# Fitting a nanobody to a PadR family regulator

How can a binder grip a surface crowded with charges? This site on a PadR family transcriptional regulator from Mogibacterium spans helices, strands and loops, mixing lysines, arginine and acidic residues with a few less polar side chains. Any group covered by the binder gives up water and needs a suitable partner instead. The structures and binding outcomes here all come from computation, and none is measured.

Target (possibly one domain of the protein): MKNDKLSGNTEMLVLNLLNEKDMYGYEIIATLRQRSENVFDLKTGTLYPLLHQLEKKKYLKAYEQEVGGKRRKYYSITALGRAFVKEKELQWKVYMKAVNQVIDGK

Starting nanobody: EVQLVESGGGLVQPGGSLRLSCAASDYISSFDEMGWYRQAPGKGREFVAAILRNGLTFYADSVKGRFTISRDNSKNTVYLQMNSLRAEDTAVYYCAATRIESNVGKYWGQGTQVTVSS

Backbone model:
């Protein structure tokens, strides 16, 4: 059985990257790894099922495009995906504040 | 069968304004979302702005406060008012439309060039 908490956080992170621009699968992996300073190192076997699930939820859509002479499958966040990310980020920030208050004694 | 036709692109100086229009072959009320994307040479398409069927709007951080998406159902047209233009706004701008329940991805226009140059 998959860990739904990990999947949910990973969904938010992937969709957050797509708020900036459309990306292809490897670009998502590389960007997430770079921004997290190697903390999040998704494998293709994890990423592509996640992207398929997000597409089924209508949070993103895919299309093909030639960029720099290479034809690639790009992923584009939808308005539903943007709303989902915003809500998940608010929930995460509330959670982080609560955790820090306990840790810091406040 | 859905066709989107952009217009209003052109050459403009930094700080200037342009208004893009997107005319649709279907009623724009039939789409769950219409919006604008842009693509600079060698890059992927980048989200700019969207308007949902219920009138809610969304903007990329890079354009908030400068760009305004709107629509006029009677003219079957979606607009992008672009103010305070910068060199980094130079791109081909594409109109896009989606139906969430459709198996078709996005419908795209042909694009209109916006060039911001002194």
């Amino acid at each position: 059985m998959k860990n739904d908490k990990l999947s949910g956080n990973t969904e938010m992170l992937v969709l957050n990257l797509l708020n900036e621009k459309d990306m292809y699968g490897y670009e998502i992996i590389a960007t997430l790894r770079q921004r997290s300073e190697n903390v999040f190192d998704l494998k293709t076997g994890t990423l592509y099922p996640l992207l398929h699930q997000l597409e089924k939820k209508k949070y993103l859509k895919a299309y093909e495009q030639e960029v720099g002479g290479k034809r690639r499958k790009y992923y584009s966040i939808t308005a539903l995906g943007r709303a989902f990310v915003k809500e998940k980020e608010l929930q995460w920030k509330v959670y982080m504040k609560a955790v820090n208050q306990v840790i810091d004694g406040k | 069968e859905v066709q989107l036709v952009e217009s209003g692109g052109g050459l403009v100086q930094p700080g200037g304004s342009l208004r893009l229009s997107c005319a649709a072959s279907d009623y724009i009320s039939s789409f769950d979302e219409m919006g604008w994307y842009r693509q600079a040479p060698g890059k992927g398409r980048e989200f700019v702005a969207a308007i949902l069927r219920n009138g809610l709007t969304f903007y990329a951080d890079s354009v908030k406060g400068r760009f305004t998406i709107s629509r006029d159902n009677s003219k079957n047209t979606v607009y992008l008012q672009m103010n305070s233009l910068r060199a980094e706004d130079t791109a081909v701008y594409y109109c896009a439309a989606t139906r969430i329940e459709s198996n078709v991805g996005k419908y795209w226009g042909q694009g209109t060039q916006v060039t911001v140059s002194s």

Residues are numbered sequentially along each chain, not by an antibody scheme. Every substitution is made in the nanobody, on the best design so far.

## G105->Q

G105 in CDR3 only grazes the target's K61. What does a long, polar side chain do here?

Prediction: The mutant ranks worse and is dropped. It has no reliable docked position, possibly because glutamine restricts a loop that glycine leaves flexible.

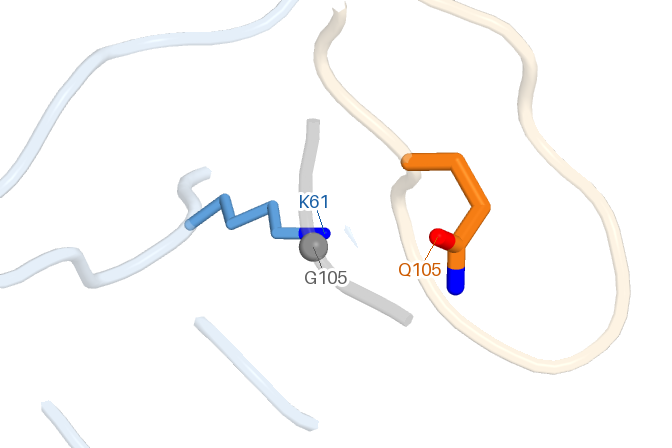
G105->Q beside K61, with the old side chain gray, the new one orange and target residues blue. Dashes in these pictures mark polar contacts in a single prediction; the discussion ignores those that don't recur across predictions.

## F58->L

F58 in CDR2 lies against the target's helical R82. How does leucine compare?

Prediction: This substitution is expected to reduce affinity, so F58 stays. No convincing complex forms. Leucine offers arginine neither an aromatic face nor an opposite charge, which may explain the loss.

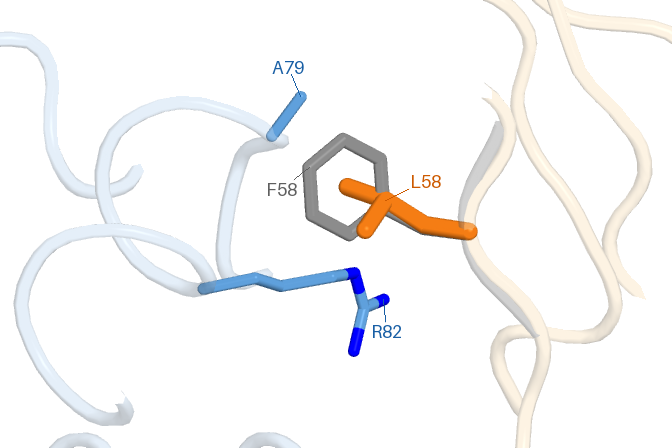
F58->L overlaid on the earlier pose, near target A79 and R82.

## G105->I

G105 still just brushes the target's K61. What about a branched hydrocarbon?

Prediction: Isoleucine ranks worse and is discarded. The binding mode is uncertain, and the loop may accommodate this bulk poorly.

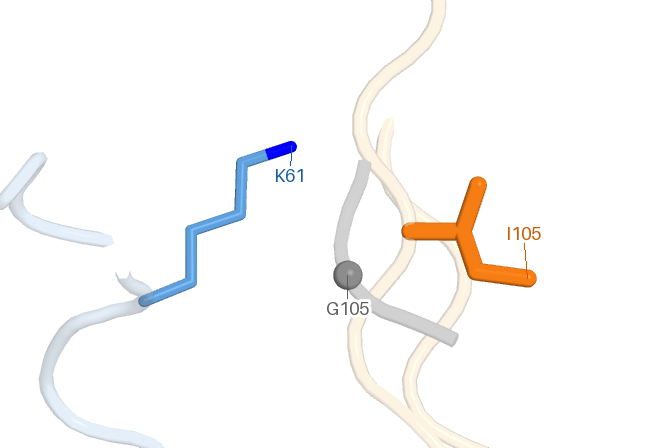
G105->I near target K61.

## L52->M

L52 in CDR2 rests on the target's helical A79. What follows from a more flexible hydrophobic side chain?

Prediction: The mutant ranks better and becomes the best design so far. M52 still meets A79, but the nanobody shifts. Its I100 leaves the target's K58 and L80 for T78, its W108 loses target Y63, and its K64 approaches the like charge of target K86. Methionine may permit a better overall fit, though these mixed changes give no clear explanation.

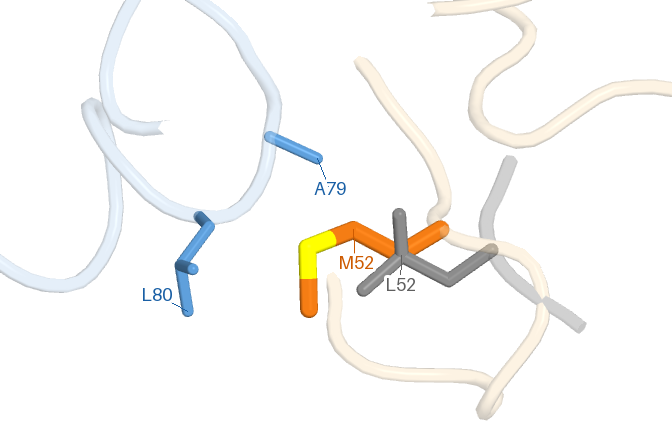
L52->M with target A79 and L80.

## T98->L

T98 in CDR3 scarcely reaches the target's K61. How does a larger, nonpolar residue fare?

Prediction: Leucine is expected to enhance affinity greatly and is carried forward. L98 packs against the target's K61 and T78, probably filling space beside their nonpolar portions.

The pose shifts again. Nanobody F47 forms a backbone-to-backbone hydrogen bond with target E20, I100 replaces R99 in backbone bonding to K61, and K106 settles on target Y63. The nanobody's Y37 loses its hydrogen bond to target R82, but the like-charge pairing of K64 and K86 also disappears.

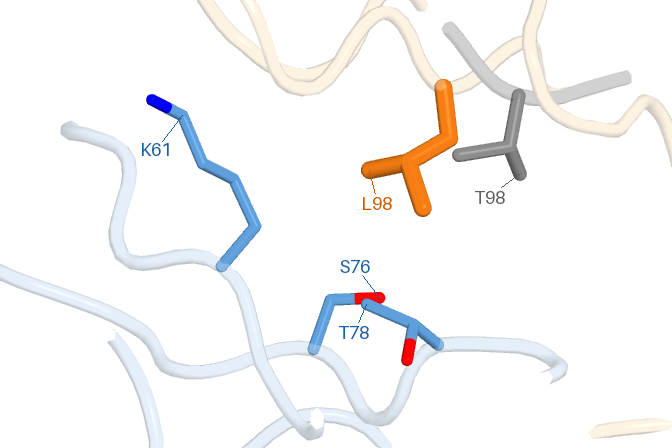
T98->L among target K61, S76 and T78.

## V104->G/G105->D

In CDR3, V104 lightly touches the target's Y63, and G105 its K61. What happens when one side chain goes and an acid appears next door?

Prediction: The mutant ranks about the same and is not adopted. Both new residues remain marginal contacts. Nanobody E33 gains packing on target T78 and A79, and I100 on target K58, but I100 loses its backbone bond with K61. These changes may cancel out.

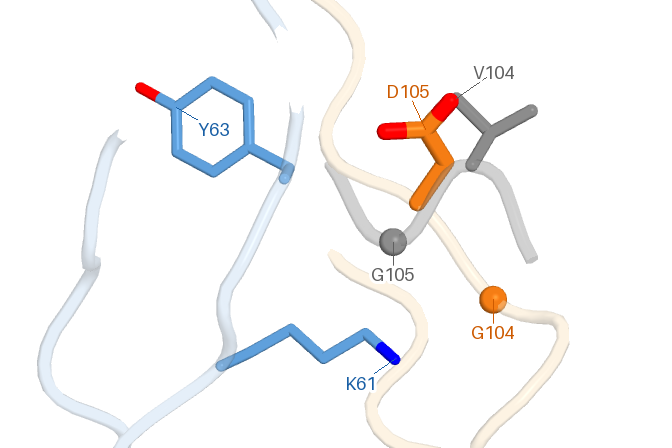
V104->G/G105->D near target K61 and Y63.

## F58->Y/K106->L

F58 now packs on the target's A79 and R82. K106 in CDR3 forms a salt bridge with target D22, lies against Y63 and S76, and hydrogen-bonds to S76. What comes of adding a hydroxyl to one and making the other nonpolar?

Prediction: The pair ranks far worse and is rejected, with no dependable pose. Leucine cannot supply lysine's polar bonds, a plausible cause, but tyrosine may contribute too.

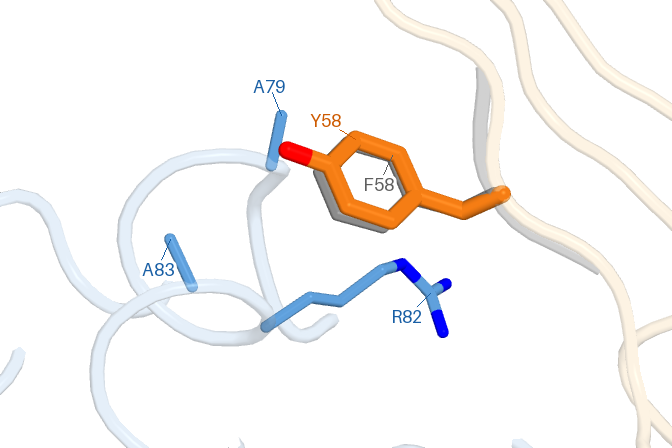
F58->Y overlaid on the earlier pose, with target A79, R82 and A83.

## E33->T

E33 in CDR1 hydrogen-bonds to the backbone of the target's A79. How does a shorter, neutral residue do?

Prediction: A large drop in affinity is expected, so E33 remains. The complex is poorly defined, perhaps because threonine cannot reach that backbone.

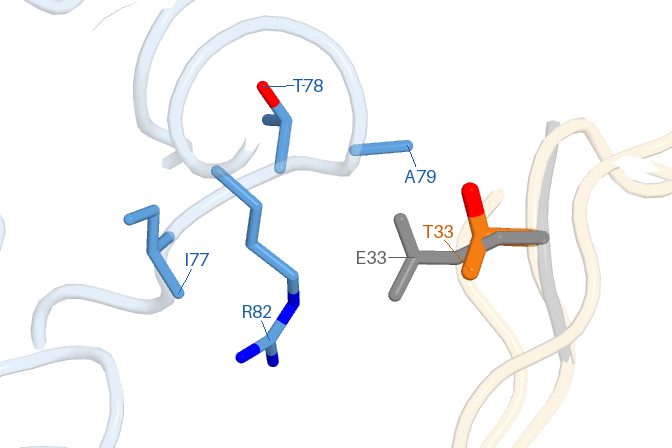
E33->T overlaid on the earlier pose, with target I77, T78, A79 and R82.

## I100->T

I100 in CDR3 packs on the target's T78 and makes a backbone hydrogen bond with K61. What if it becomes smaller and polar?

Prediction: Threonine ranks far worse and is set aside, lacking a credible docked position. It could in principle keep the backbone bond, so lost hydrophobic packing is the likelier cause.

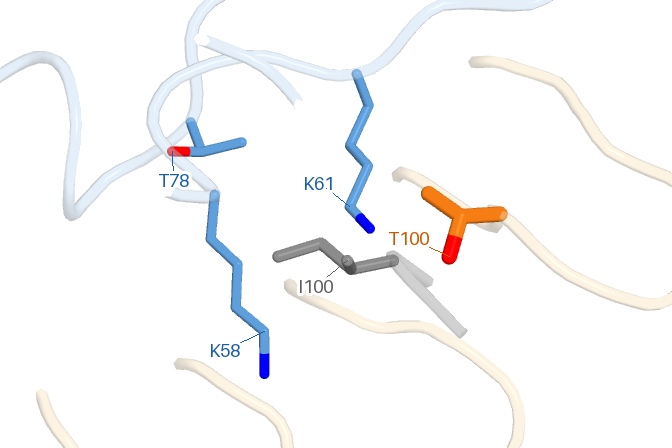
I100->T with target K58, K61 and T78.

## S102->K

S102 in CDR3 also makes a backbone hydrogen bond with the target's K61. What does a long cation do here?

Prediction: Lysine is expected to reduce affinity sharply, and serine stays. No pose is trustworthy. Added length or positive charge may disturb the loop as it meets a lysine-bearing surface.

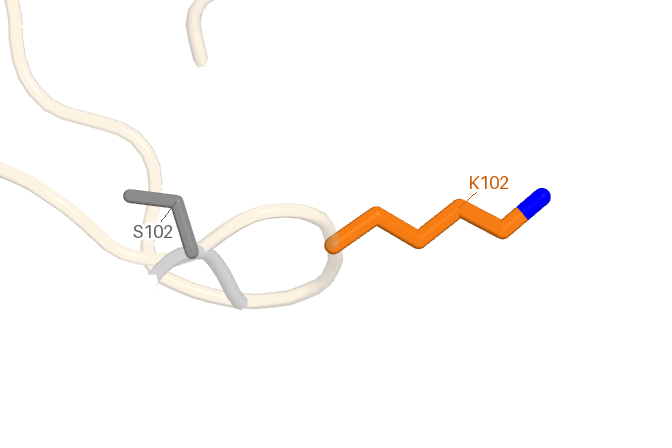
S102->K overlaid on the earlier pose, with no target residue near enough to draw.

## M52->I/F58->E

M52 contacts the target's A79, while F58 covers A79 and R82. How do a branched residue and an acid perform together?

Prediction: This mutant ranks better and is now the best design so far. I52 keeps the A79 contact, and E58 both packs on R82 and forms a salt bridge with it. Nanobody W108 gains target Q65, while F47 leaves R82. Charge pairing is a reasonable explanation, although neither substitution is tested alone.

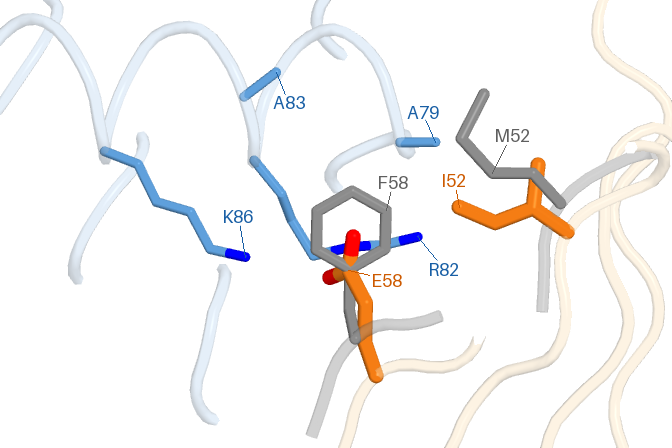
M52->I/F58->E with target A79, R82, A83 and K86.

## E58->G/L98->A

E58 pairs with the target's R82, and L98 sits on its K61 and T78. What is the effect of trimming both?

Prediction: The mutant ranks far worse, so both residues are retained. Docking becomes uncertain, probably through loss of the salt bridge, the hydrophobic packing or both.

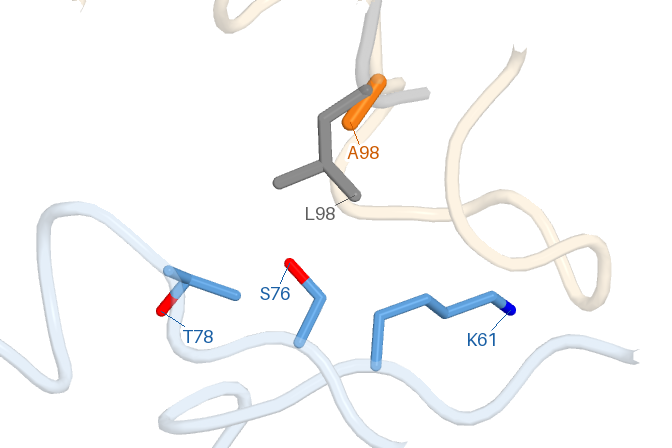
L98->A overlaid on the earlier pose, with target K61, S76 and T78.

## I52->F

I52 packs against the target's A79. How does an aromatic ring suit this spot?

Prediction: Phenylalanine is expected to reduce affinity greatly and is not kept. No clear binding mode emerges, suggesting that the rigid ring is too bulky beside the helix.

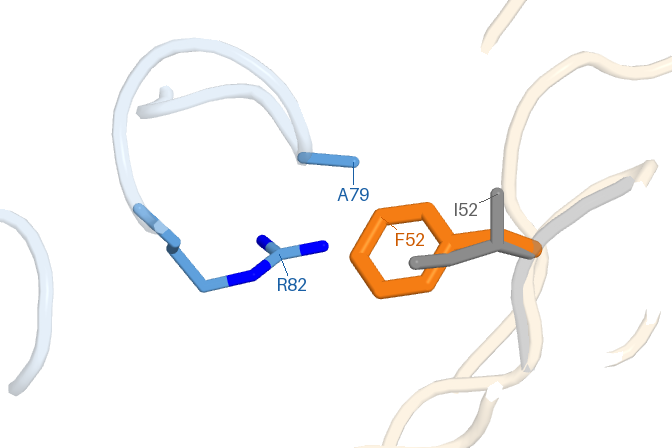
I52->F overlaid on the earlier pose, near target A79 and R82.

## E101->D/K106->Q

E101 in CDR3 forms a salt bridge with the target's K58, while K106 engages target D22, Y63 and S76. What if the acid is shortened and the base made neutral?

Prediction: Together they rank far worse and are discarded, leaving no reliable pose. Aspartate may fall short of K58, and glutamine cannot form a salt bridge with D22. Either could be responsible.

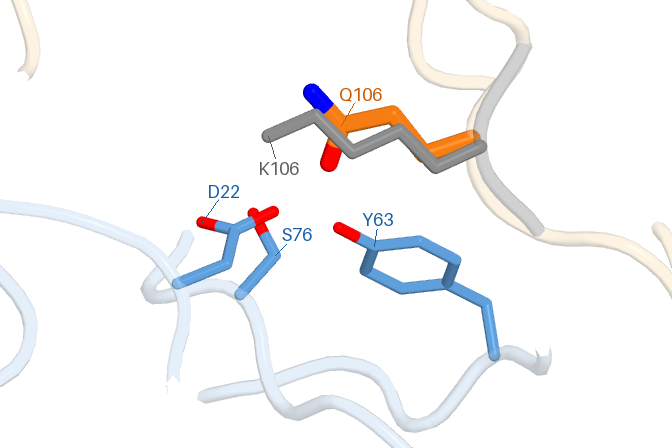
K106->Q overlaid on the earlier pose, with target D22, Y63 and S76.

## S102->R/G105->W

S102 has its backbone bond with the target's K61, which G105 only skims. What do two large side chains do here?

Prediction: Much weaker binding is expected, and neither is adopted. The mutant finds no convincing placement. This echoes the results with lysine at 102 and glutamine or isoleucine at 105, though the two effects cannot be separated.

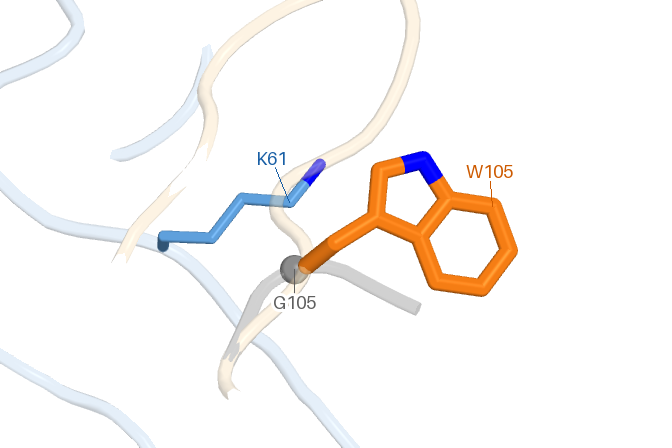
G105->W overlaid on the earlier pose, near target K61.

## I52->G

I52 rests on the target's A79. What happens with no side chain at all?

Prediction: The ranking is about unchanged, and I52 stays. G52 makes no lasting target contact. Nanobody E33 loses its bond to A79, and E58 switches its salt bridge from target R82 to K86. That alternative pairing may compensate, and packing at 52 appears dispensable.

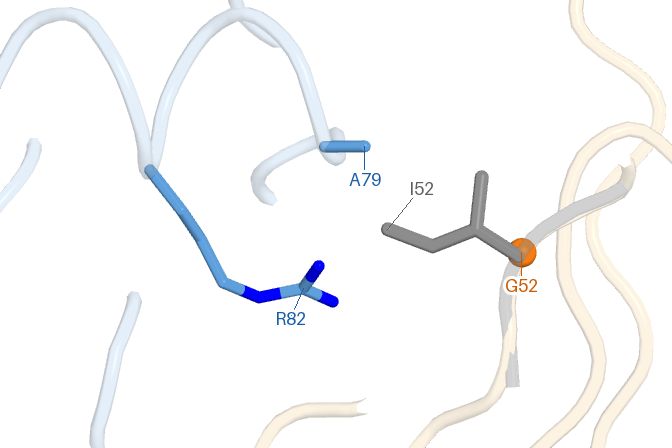
I52->G near target A79 and R82.

## The resulting design

The best design overall carries L52->I/F58->E/T98->L. It ranks far better than the start, and its interface is predicted with confidence.

Final nanobody: EVQLVESGGGLVQPGGSLRLSCAASDYISSFDEMGWYRQAPGKGREFVAAIIRNGLTEYADSVKGRFTISRDNSKNTVYLQMNSLRAEDTAVYYCAALRIESNVGKYWGQGTQVTVSS

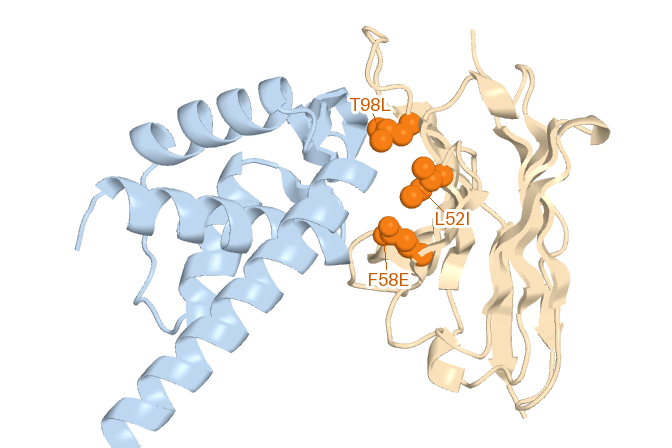
The final complex, with the target pale blue, the nanobody pale orange and side chains that differ from the start as orange spheres.

## What this target wants

The predictions favor a hydrophobic center ringed by matched charges. Nanobody L98 and I100 cover the target's T78 and neighboring lysines, and leucine at 98 gives the largest single gain. Backbone hydrogen bonds tie I100 and S102 to target K61, and framework F47 to target E20, while W108 rests on target Y63 and Q65.

Around that center, the favored design places glutamates at 33 and 58 against target R82, with E33 also bonding to A79's backbone. E101 faces target K58, and K106 faces target D22. The evidence for 58, 101 and 106 comes largely or wholly from paired substitutions, so their separate contributions are less certain.

Position 52 accepts an aliphatic side chain or even glycine, but not phenylalanine. The predictions also argue against threonine at 33 or 100, long cations at 102, and bulky residues at 105, where aspartate is tolerated alongside G104.